# Antibody Fv mutations against a Bacillota carrier domain-containing protein

A lone lysine stands out among the hydrophobic, polar and acidic residues of this site, which spans helices and loops of a carrier domain-containing protein from Bacillota. The binder is an antibody Fv. All structures here are models, and every effect on binding is a prediction drawn from them rather than a measurement.

Target sequence: MNIKKYEVYKMMANILNVEINQISKINYDDDFANYGMTSILAIKLVVMLEEKYNFEFHDSDLLFDKFNTFNKLFALLESY

Starting Fv: VH: QVQLQQSGPGLVKPSGTLSLTCAVSGASIYWSFLWSWVRQSPGRGLEWIGGIIDSDNTNYSPSLKSRVTMSVDQPKNQFSLHLTSVTAADTAVYYCARLGKSLSYWGQGTLVTVSS VL: DIQLTQSPSSLSVSVGDRVTITCRASQAISNVIAWYQQKPGKAPKLLLYAVSRLQSGVPSRFSGSGSGTDFTLTISSLQPEDFATYYCQHISGAVFFGGGTKVEIK

Co-folded model of the target and the binder:
């Protein structure tokens, strides 16, 4: 799928209730948990991504550790 | 297919600890997003209690977090709920459920009555 | 905390009727809304998630819509197996449920 990073930053900013420029500065290997992401909030990200890009994650990919950094998240999305 | 089977006592004394276990078959606990507990009573309806990924990753309902603990037993592929200091207000049907995108797999339910 | 108010709390309907159930949030929320069906003595069953996405195996007579504070579940032509209680659910740091809507046969 064609992922626009800015759209993902907007989703993260909404979920974490922060400004988007705080999200765009996150190191791509830094754990989202360091910025307030929780496993329950990660469900919101999953649903927003599936809606935006019209796909469904496999159940085996619904582990926060598989997408808890931007590098992991974008690699996972590219596999769809 | 994923199946959730609950076990635990249906009667608990006031001030005691409610303890329930959910056995998972058809998937490893390690492979799922959030293994959750939900309860239902006539007075409060459906109420999410919390969920667990592993021993270091728990999410508890703010209203219950002071009395709730959860644990995972990976060798047995089970997860458990402990609710302390129970009162009659904790009488409910308790469900385990898997929270992925939503609560799509549920246990059979266990009625737990808090009574002397 | 976000409160979800369902209306009506109950309704009496006939097979073939169009049924609409509403879920109102106390403040604007994201589209992370799910709907569940529950029959007596059974666990809830997922019908819809992300407002309008049908869970696998759920009949197409079930549909969902809404945004902001107002969300709806619609059953286009009620079937005998659809008499049940329906719950909405939102995720916002925790999981929140509506109070339920009991759909009864008239």
């Amino acid at each position: 799928m064609n992922i626009k990073k800015y759209e993902v930053y907007k989703m993260m900013a909404n979920i974490l209730n922060v400004e988007i420029n705080q999200i765009s500065k996150i190191n791509y290997d830094d754990d989202f948990a360091n910025y307030g992401m929780t496993s329950i909030l990660a469900i919101k990200l999953v649903v927003m991504l599936e809606e935006k890009y019209n796909f469904e994650f496999h159940d085996s990919d619904l582990l926060f550790d598989k997408f808890n950094t931007f590098n992991k998240l974008f690699a996972l999305l590219e596999s769809y | 297919q994923v199946q959730l089977q609950q076990s635990g006592p249906g009667l608990v004394k006031p001030s005691g600890t409610l303890s329930l276990t959910c056995a998972v078959s058809g998937a490893s606990i390690y492979w799922s997003f959030l293994w959750s507990w939900v309860r239902q009573s006539p007075g409060r309806g459906l109420e999410w209690i919390g969920g667990i990924i592993d021993s270091d990753n728990t999410n508890y309902s703010p209203s219950l977090k002071s009395r709730v603990t959860m644990s995972v037993d990976q060798p047995k592929n089970q997860f458990s709920l402990h609710l302390t200091s129970v009162t009659a207000a904790d009488t409910a049907v308790y469900y385990c459920a898997r929270l992925g995108k939503s609560l799509s797999y549920w246990g059979q339910g266990t009625l737990v009555t808090v009574s002397s | 905390d976000i409160q979800l108010t369902q209306s009506p709390s109950s309704l009496s309907v006939s097979v073939g009727d169009r049924v609409t159930i509403t879920c109102r949030a106390s403040q604007a929320i994201s589209n992370v809304i799910a709907w569940y069906q529950q029959k007596p003595g059974k666990a809830p069953k997922l019908l819809l998630y992300a407002v309008s996405r049908l869970q696998s195996g759920v009949p197409s007579r079930f549909s969902g819509s809404g945004s902001g504070t107002d969300f709806t579940l619609t059953i286009s032509s009620l079937q005998p197996e659809d008499f049940a209680t329906y719950y909405c659910q939102h995720i916002s740091g925790a999981v929140f449920f509506g109070g339920g809507t009991k759909v009864e046969i008239k």

Numbering is sequential along each chain and follows no antibody scheme. Each round mutates the best design so far, called the incumbent, and is judged against it.

## Round 1: heavy-chain Phe33→Pro

Heavy-chain Phe33, in CDR-H1, rests against the target's Ala42, Leu62, Phe64 and Phe67. The predicted outcome for Phe33→Pro is essentially no change in affinity, and the starting design remains the incumbent.

Proline keeps only the contact with Leu62. The aromatic ring's wider reach appears to contribute little.

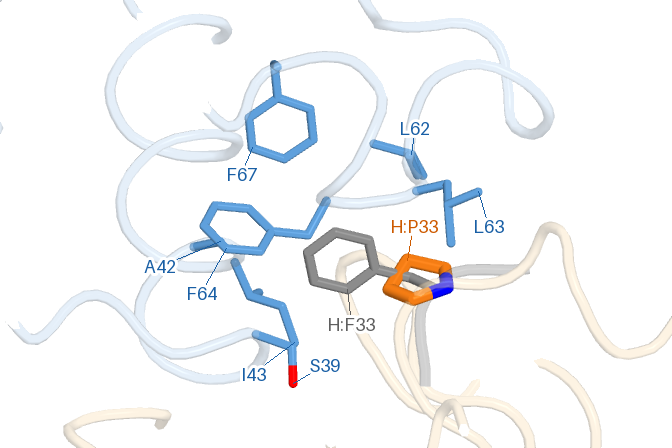
Heavy-chain Phe33→Pro near target Ala42, Leu62, Phe64 and Phe67, with the old side chain gray, the new one orange and target residues blue. Each close-up shows one of several predicted models, with close polar atoms joined by dashes; a bond that most other predictions lack is treated as absent in the text.

## Round 2: light-chain Ser30→Leu/Tyr49→Pro

Light-chain Ser30, in CDR-L1, grazes the target's Lys44, while framework Tyr49 hydrogen-bonds to the target's Glu56. With Ser30→Leu/Tyr49→Pro, the binder is predicted to hold the target less firmly, and the pair is dropped.

The complex cannot be modelled with confidence, so the new contacts are unknown. Leucine may suit the lysine's surroundings poorly, or proline may distort the framework strand; the round cannot separate these possibilities.

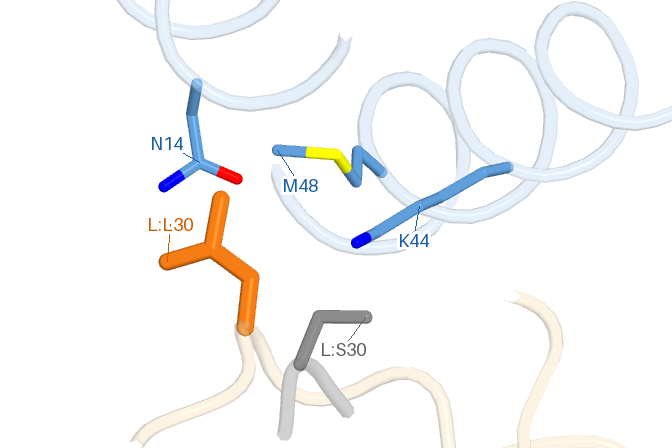
Light-chain Ser30→Leu with target Asn14, Lys44 and Met48.

## Round 3: light-chain Ser30→Leu/Ser92→Asn

Light-chain Ser30 and Ser92, the latter in CDR-L3, both lie at the fringe of the target's Lys44. Predicted binding under Ser30→Leu/Ser92→Asn is impaired, so the incumbent stands.

Again no reliable binding geometry emerges. Leu30 is common to both weakened designs, which makes it a suspect, but it has not been tested alone.

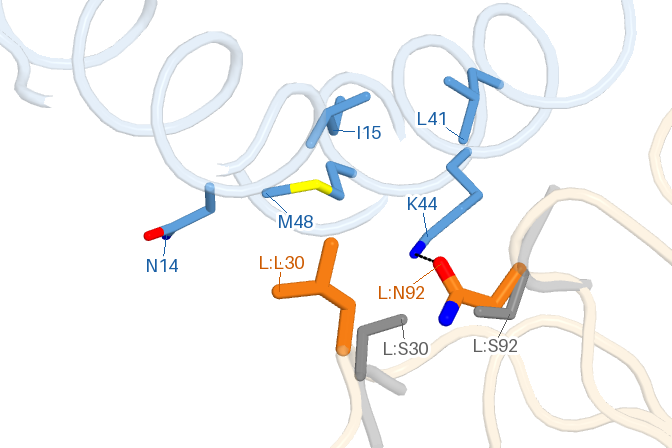
Light-chain Ser30→Leu/Ser92→Asn with target Asn14, Leu41, Lys44 and Met48.

## Round 4: light-chain Ser92→Asp

Light-chain Ser92, which only brushes the target's Lys44, now changes by itself. Ser92→Asp is predicted to strengthen binding, and this design becomes the incumbent.

Asp92 lies against Lys44 and forms a salt bridge with it. The likely gain comes from placing a negative charge where a short side chain can meet the lysine's positive tip.

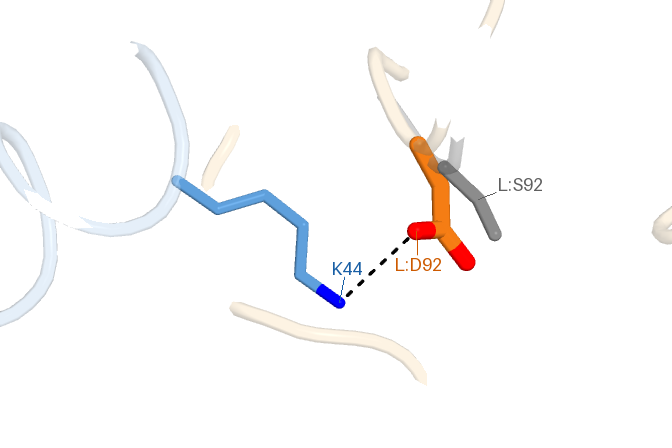
Light-chain Ser92→Asp with target Lys44.

## Round 5: heavy-chain Trp31→Asp/Phe33→Ser

In the incumbent's CDR-H1, heavy-chain Trp31 contacts the target's Ser60, and Phe33 contacts its Ile43, Val46, Leu62 and Phe67. For Trp31→Asp/Phe33→Ser, the prediction is about the same affinity, and the pair is not kept.

Both new residues merely skim the target's Leu63, which heavy-chain Ser32 now leans against. Heavy-chain Arg98 loses a salt bridge to the target's Asp59. Together with round 1, this suggests that these aromatic rings are dispensable despite their contacts.

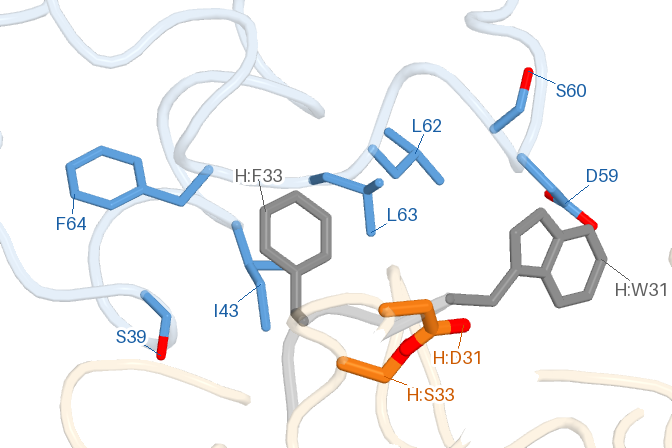
Heavy-chain Trp31→Asp/Phe33→Ser with target Ile43, Asp59, Ser60, Leu62 and Leu63.

## Round 6: heavy-chain Asn59→Asp

Heavy-chain Asn59, in CDR-H2, hydrogen-bonds to the target's Ser39 and sits against its Ile40. With Asn59→Asp, the binder is expected to hold the target about as firmly, leaving the incumbent in place.

Aspartate keeps the Ile40 contact and hydrogen-bonds to the backbone of Ser39 and Ile40. The two side chains are similar in size and both accept hydrogen bonds, so one polar arrangement probably substitutes for the other.

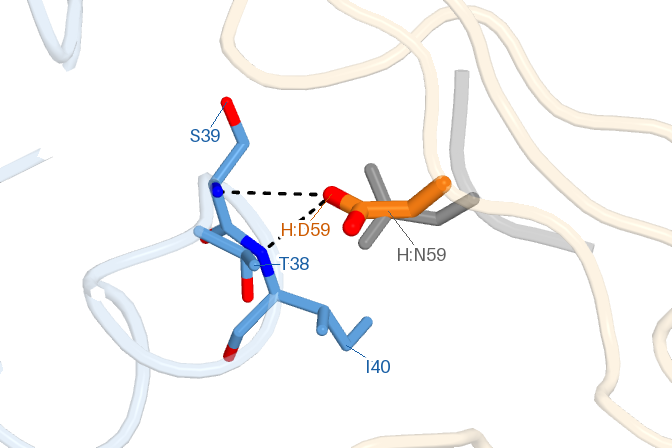
Heavy-chain Asn59→Asp with target Thr38, Ser39 and Ile40.

## Round 7: heavy-chain Leu99→Asp/light-chain Asp92→Ser

Heavy-chain Leu99, in CDR-H3, nestles against the target's Ile40 and Ile43, while light-chain Asp92 pairs with its Lys44. Computed binding under Leu99→Asp/Asp92→Ser is severely impaired, and neither mutation is retained.

The model gives no trustworthy placement of the binder. Restoring serine undoes round 4, which should account for some of the loss. A carboxylate facing the isoleucines may add to it, although that mutation is not isolated.

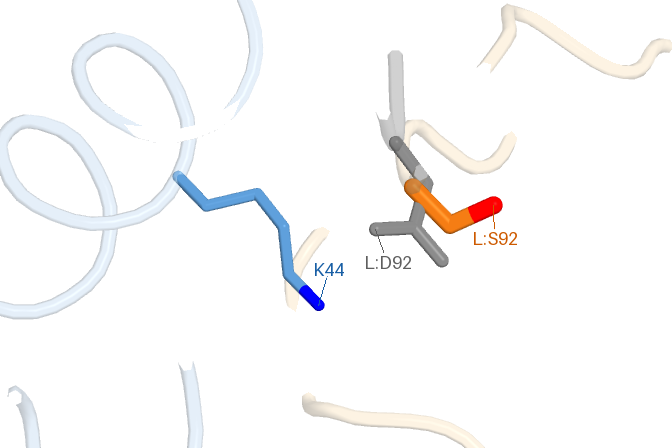
Light-chain Asp92→Ser with target Lys44.

## Round 8: light-chain Tyr49→Gln

Light-chain Tyr49 touches the target's Glu56 and hydrogen-bonds to it. Tyr49→Gln is predicted to leave binding roughly unchanged, and tyrosine stays.

Glutamine makes no lasting contact with the target. The bond to Glu56 therefore seems to be worth little, perhaps because water can replace it. Losing that bond is thus an unlikely explanation for round 2.

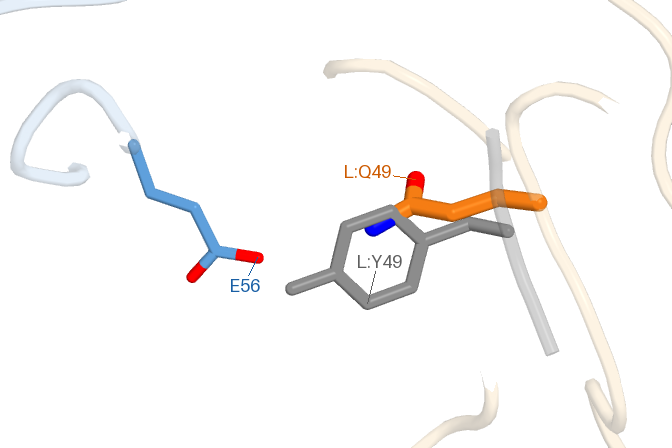
Light-chain Tyr49→Gln with target Glu56.

## Round 9: light-chain Asp92→Leu

Light-chain Asp92 meets the target's Lys44 through both close contact and a salt bridge. The predicted outcome for Asp92→Leu is a loss of affinity, so the incumbent is unchanged.

The modelled complex is too uncertain to show where leucine sits. Leucine resembles aspartate in shape but carries no charge, which suggests that filling the space is not enough.

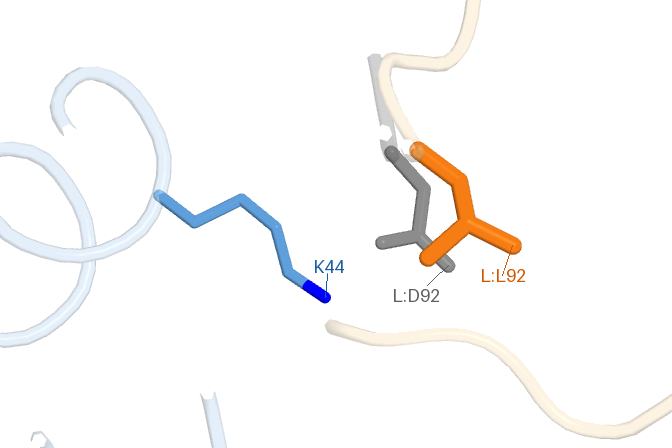
Light-chain Asp92→Leu with target Lys44.

## Round 10: light-chain Ser30→Asp/Gly93→Tyr

Light-chain Ser30 makes glancing contact with the target's Lys44, as does Gly93, in CDR-L3, with its Ile40 and Leu41. With Ser30→Asp/Gly93→Tyr, the binder is predicted to hold the target far more firmly. Both mutations join Asp92 in the new incumbent.

Asp30 forms its own salt bridge to Lys44 and rests against the target's Met48, whereas Tyr93 still only grazes Ile40 and Leu41. Elsewhere, heavy-chain Leu34 gains contact with the target's Ile43, and heavy-chain Lys101 loses a salt bridge to its Glu56. Flanking Lys44 with carboxylates is a plausible explanation, but tyrosine could also be shaping its loop, and neither mutation can be credited alone.

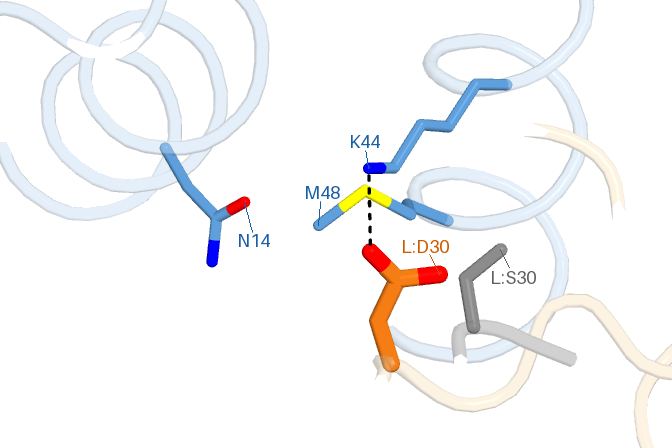
Light-chain Ser30→Asp with target Asn14, Lys44 and Met48.

## Round 11: light-chain Ile91→His

Light-chain Ile91, in CDR-L3, lies against the target's Ile40. Modelled binding under Ile91→His is greatly impaired, and isoleucine is kept.

Histidine touches more of the target, reaching Ile43 and Lys44 as well as Ile40, while light-chain Arg53 loses its contacts with the target's Glu50 and Phe55 backbone. A polar ring may be costly to bury among isoleucines, even when it adds contacts.

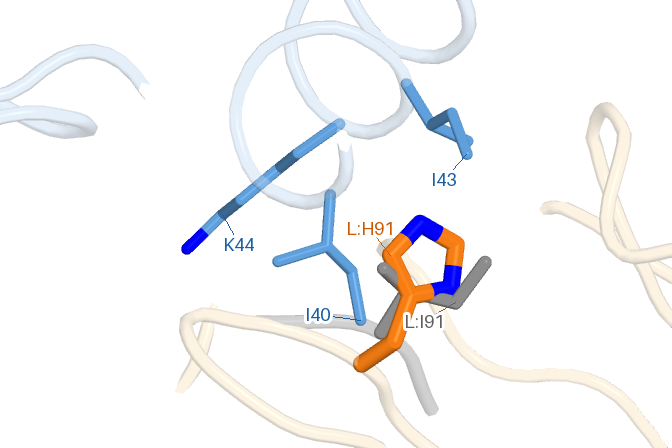
Light-chain Ile91→His with target Ile40, Ile43 and Lys44.

## Round 12: light-chain Asp92→Tyr

Light-chain Asp92 now shares the target's Lys44 with light-chain Asp30. Asp92→Tyr is predicted to weaken binding sharply and is discarded.

Tyrosine makes only marginal contact with the target's Ile40, Leu41 and Lys44. The salt bridge from this position is gone, and light-chain Asn31 loses its hydrogen bond to the target's Glu51. The bulky neutral ring probably both removes a charge pair and shifts the neighboring loop.

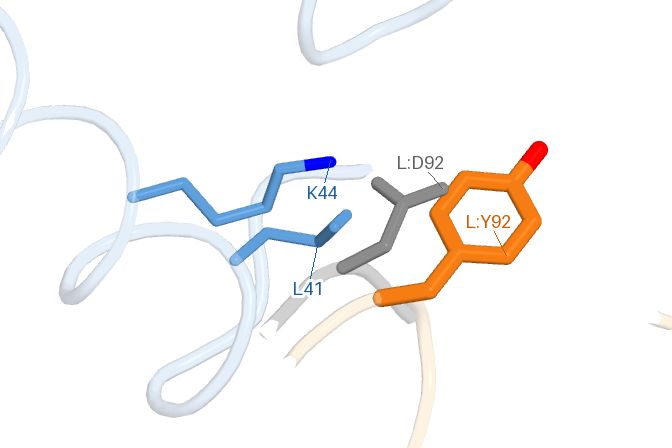
Light-chain Asp92→Tyr with target Leu41 and Lys44.

## Round 13: light-chain Asp92→Glu

Light-chain Asp92, salt-bridged to the target's Lys44 and nestled against it, is lengthened by one methylene group. For Asp92→Glu, the prediction is a loss of affinity, and aspartate remains.

Glutamate preserves the salt bridge but loses the snug side-chain contact. Charge alone is apparently insufficient: aspartate's shorter reach seems to fit better, and it has less flexibility to give up on binding.

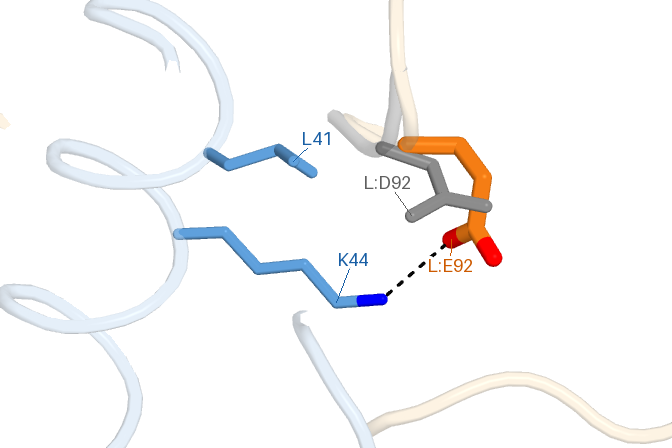
Light-chain Asp92→Glu with target Leu41 and Lys44.

## Round 14: light-chain Arg53→Lys

Light-chain Arg53, in CDR-L2, lies against the target's Glu50 and hydrogen-bonds to its Asn54 and to the backbone of Glu50 and Phe55. With Arg53→Lys, the binder is expected to hold the target more firmly, making this the incumbent.

Lysine keeps the Glu50 contact and the Asn54 bond but gives up the backbone bonds. Light-chain Tyr49 switches its hydrogen bond from the target's Glu56 to Glu50. The slimmer side chain may let this region settle better, though the contacts do not clearly explain the gain.

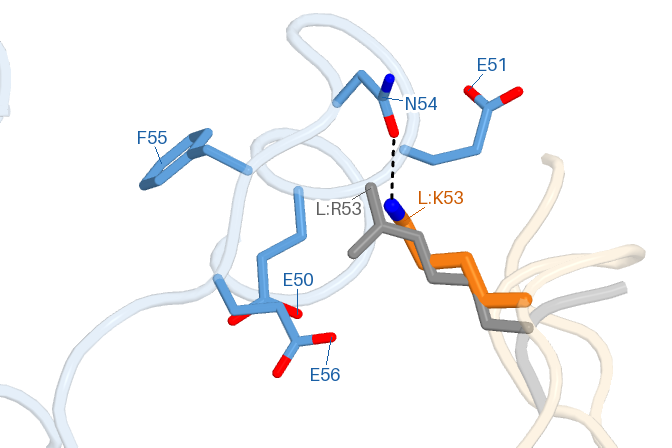
Light-chain Arg53→Lys with target Glu50, Glu51, Asn54, Phe55 and Glu56.

## Round 15: heavy-chain Leu34→Gln

Heavy-chain Leu34, in CDR-H1, presses against the target's Ile40 and Ile43. Predicted binding under Leu34→Gln is heavily impaired, so the mutation is set aside.

Glutamine only brushes the target's Ser39 and Ile40, and light-chain Asp30 loses its hydrogen bond to the target's Asn14 and its close fit with Lys44. A polar amide is probably a poor replacement for leucine on this hydrophobic patch, with effects that spread across the interface.

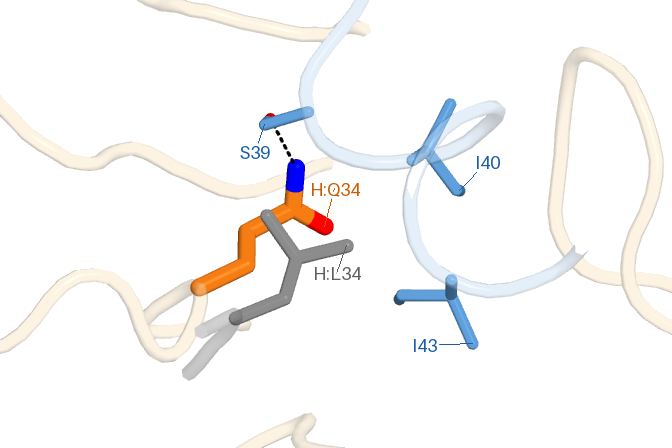
Heavy-chain Leu34→Gln with target Ser39, Ile40 and Ile43.

## Round 16: heavy-chain Asn57→Phe

Heavy-chain Asn57, in CDR-H2, is just within reach of the target's Ser39. Asn57→Phe is predicted to weaken binding substantially and is not adopted.

Phenylalanine finds no consistent partner on the target. Heavy-chain Leu34 loses contact with the target's Ile40, and light-chain Asp30 again loosens from its Asn14 and Lys44. Direct contacts at position 57 do not explain so large a loss; a change in loop shape is one possibility.

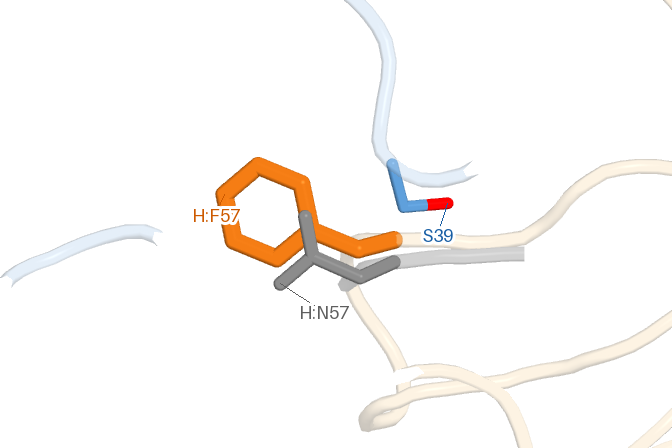
Heavy-chain Asn57→Phe with target Ser39.

## Round 17: heavy-chain Lys101→Arg

Heavy-chain Lys101, in CDR-H3, lies along the target's Val46, Glu50 and Leu62 and forms a salt bridge with Glu50. The predicted outcome for Lys101→Arg is no appreciable change in affinity, and the incumbent stays.

Arginine keeps the Glu50 interactions and adds a salt bridge to the target's Asp59 and a hydrogen bond to its Phe57 backbone. It gives up Val46 and Leu62, so the polar gains may simply offset the lost hydrophobic contact.

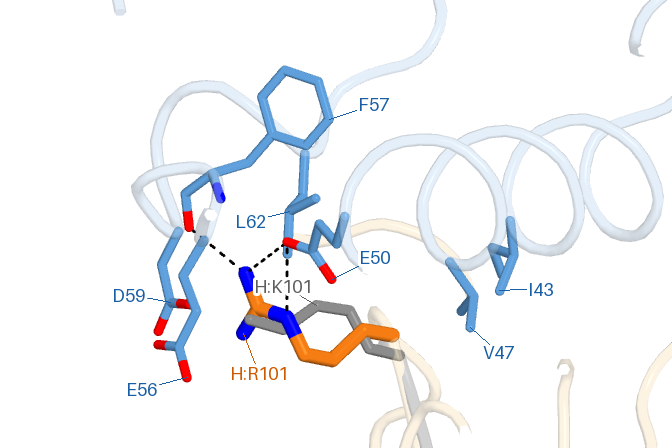
Heavy-chain Lys101→Arg with target Glu50, Phe57, Asp59 and Leu62.

## The resulting design

The best design is the incumbent from round 14, carrying light-chain Ser30→Asp/Arg53→Lys/Ser92→Asp/Gly93→Tyr with an unchanged heavy chain. It is predicted to bind far better than the start, and its interface is modelled with confidence.

Final Fv: VH: QVQLQQSGPGLVKPSGTLSLTCAVSGASIYWSFLWSWVRQSPGRGLEWIGGIIDSDNTNYSPSLKSRVTMSVDQPKNQFSLHLTSVTAADTAVYYCARLGKSLSYWGQGTLVTVSS VL: DIQLTQSPSSLSVSVGDRVTITCRASQAIDNVIAWYQQKPGKAPKLLLYAVSKLQSGVPSRFSGSGSGTDFTLTISSLQPEDFATYYCQHIDYAVFFGGGTKVEIK

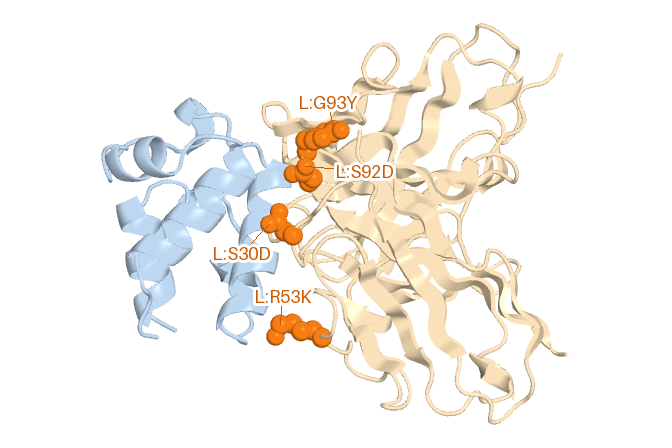
The whole final complex, with the target pale blue, the binder pale orange and side chains that differ from the start as orange spheres.

## What this target wants from a binder

The predictions favor short acidic side chains around the target's Lys44. The clearest case is aspartate at light-chain 92, which outperforms serine, leucine, tyrosine and even glutamate. Light-chain Asp30 also engages Lys44, along with the target's Asn14 and Met48, but its support comes only in combination with light-chain Tyr93.

Over the target's Ile40 and Ile43, the predictions favor aliphatic side chains: heavy-chain Leu34, light-chain Ile91 and, less certainly, heavy-chain Leu99. Near the target's Glu50 they favor lysine over arginine at light-chain 53, while either serves at heavy-chain 101. Heavy-chain 31, 33 and 59 and light-chain 49 tolerate some substitutions without a predicted gain.

The models argue against polar groups facing the isoleucines, longer or uncharged side chains at light-chain 92, and phenylalanine at heavy-chain 57. Leucine at light-chain 30 and proline at light-chain 49 remain suspect, though neither is tested alone. Throughout, predicted binding follows how well a side chain's chemistry and length suit its target neighbors more closely than how much of the target it touches.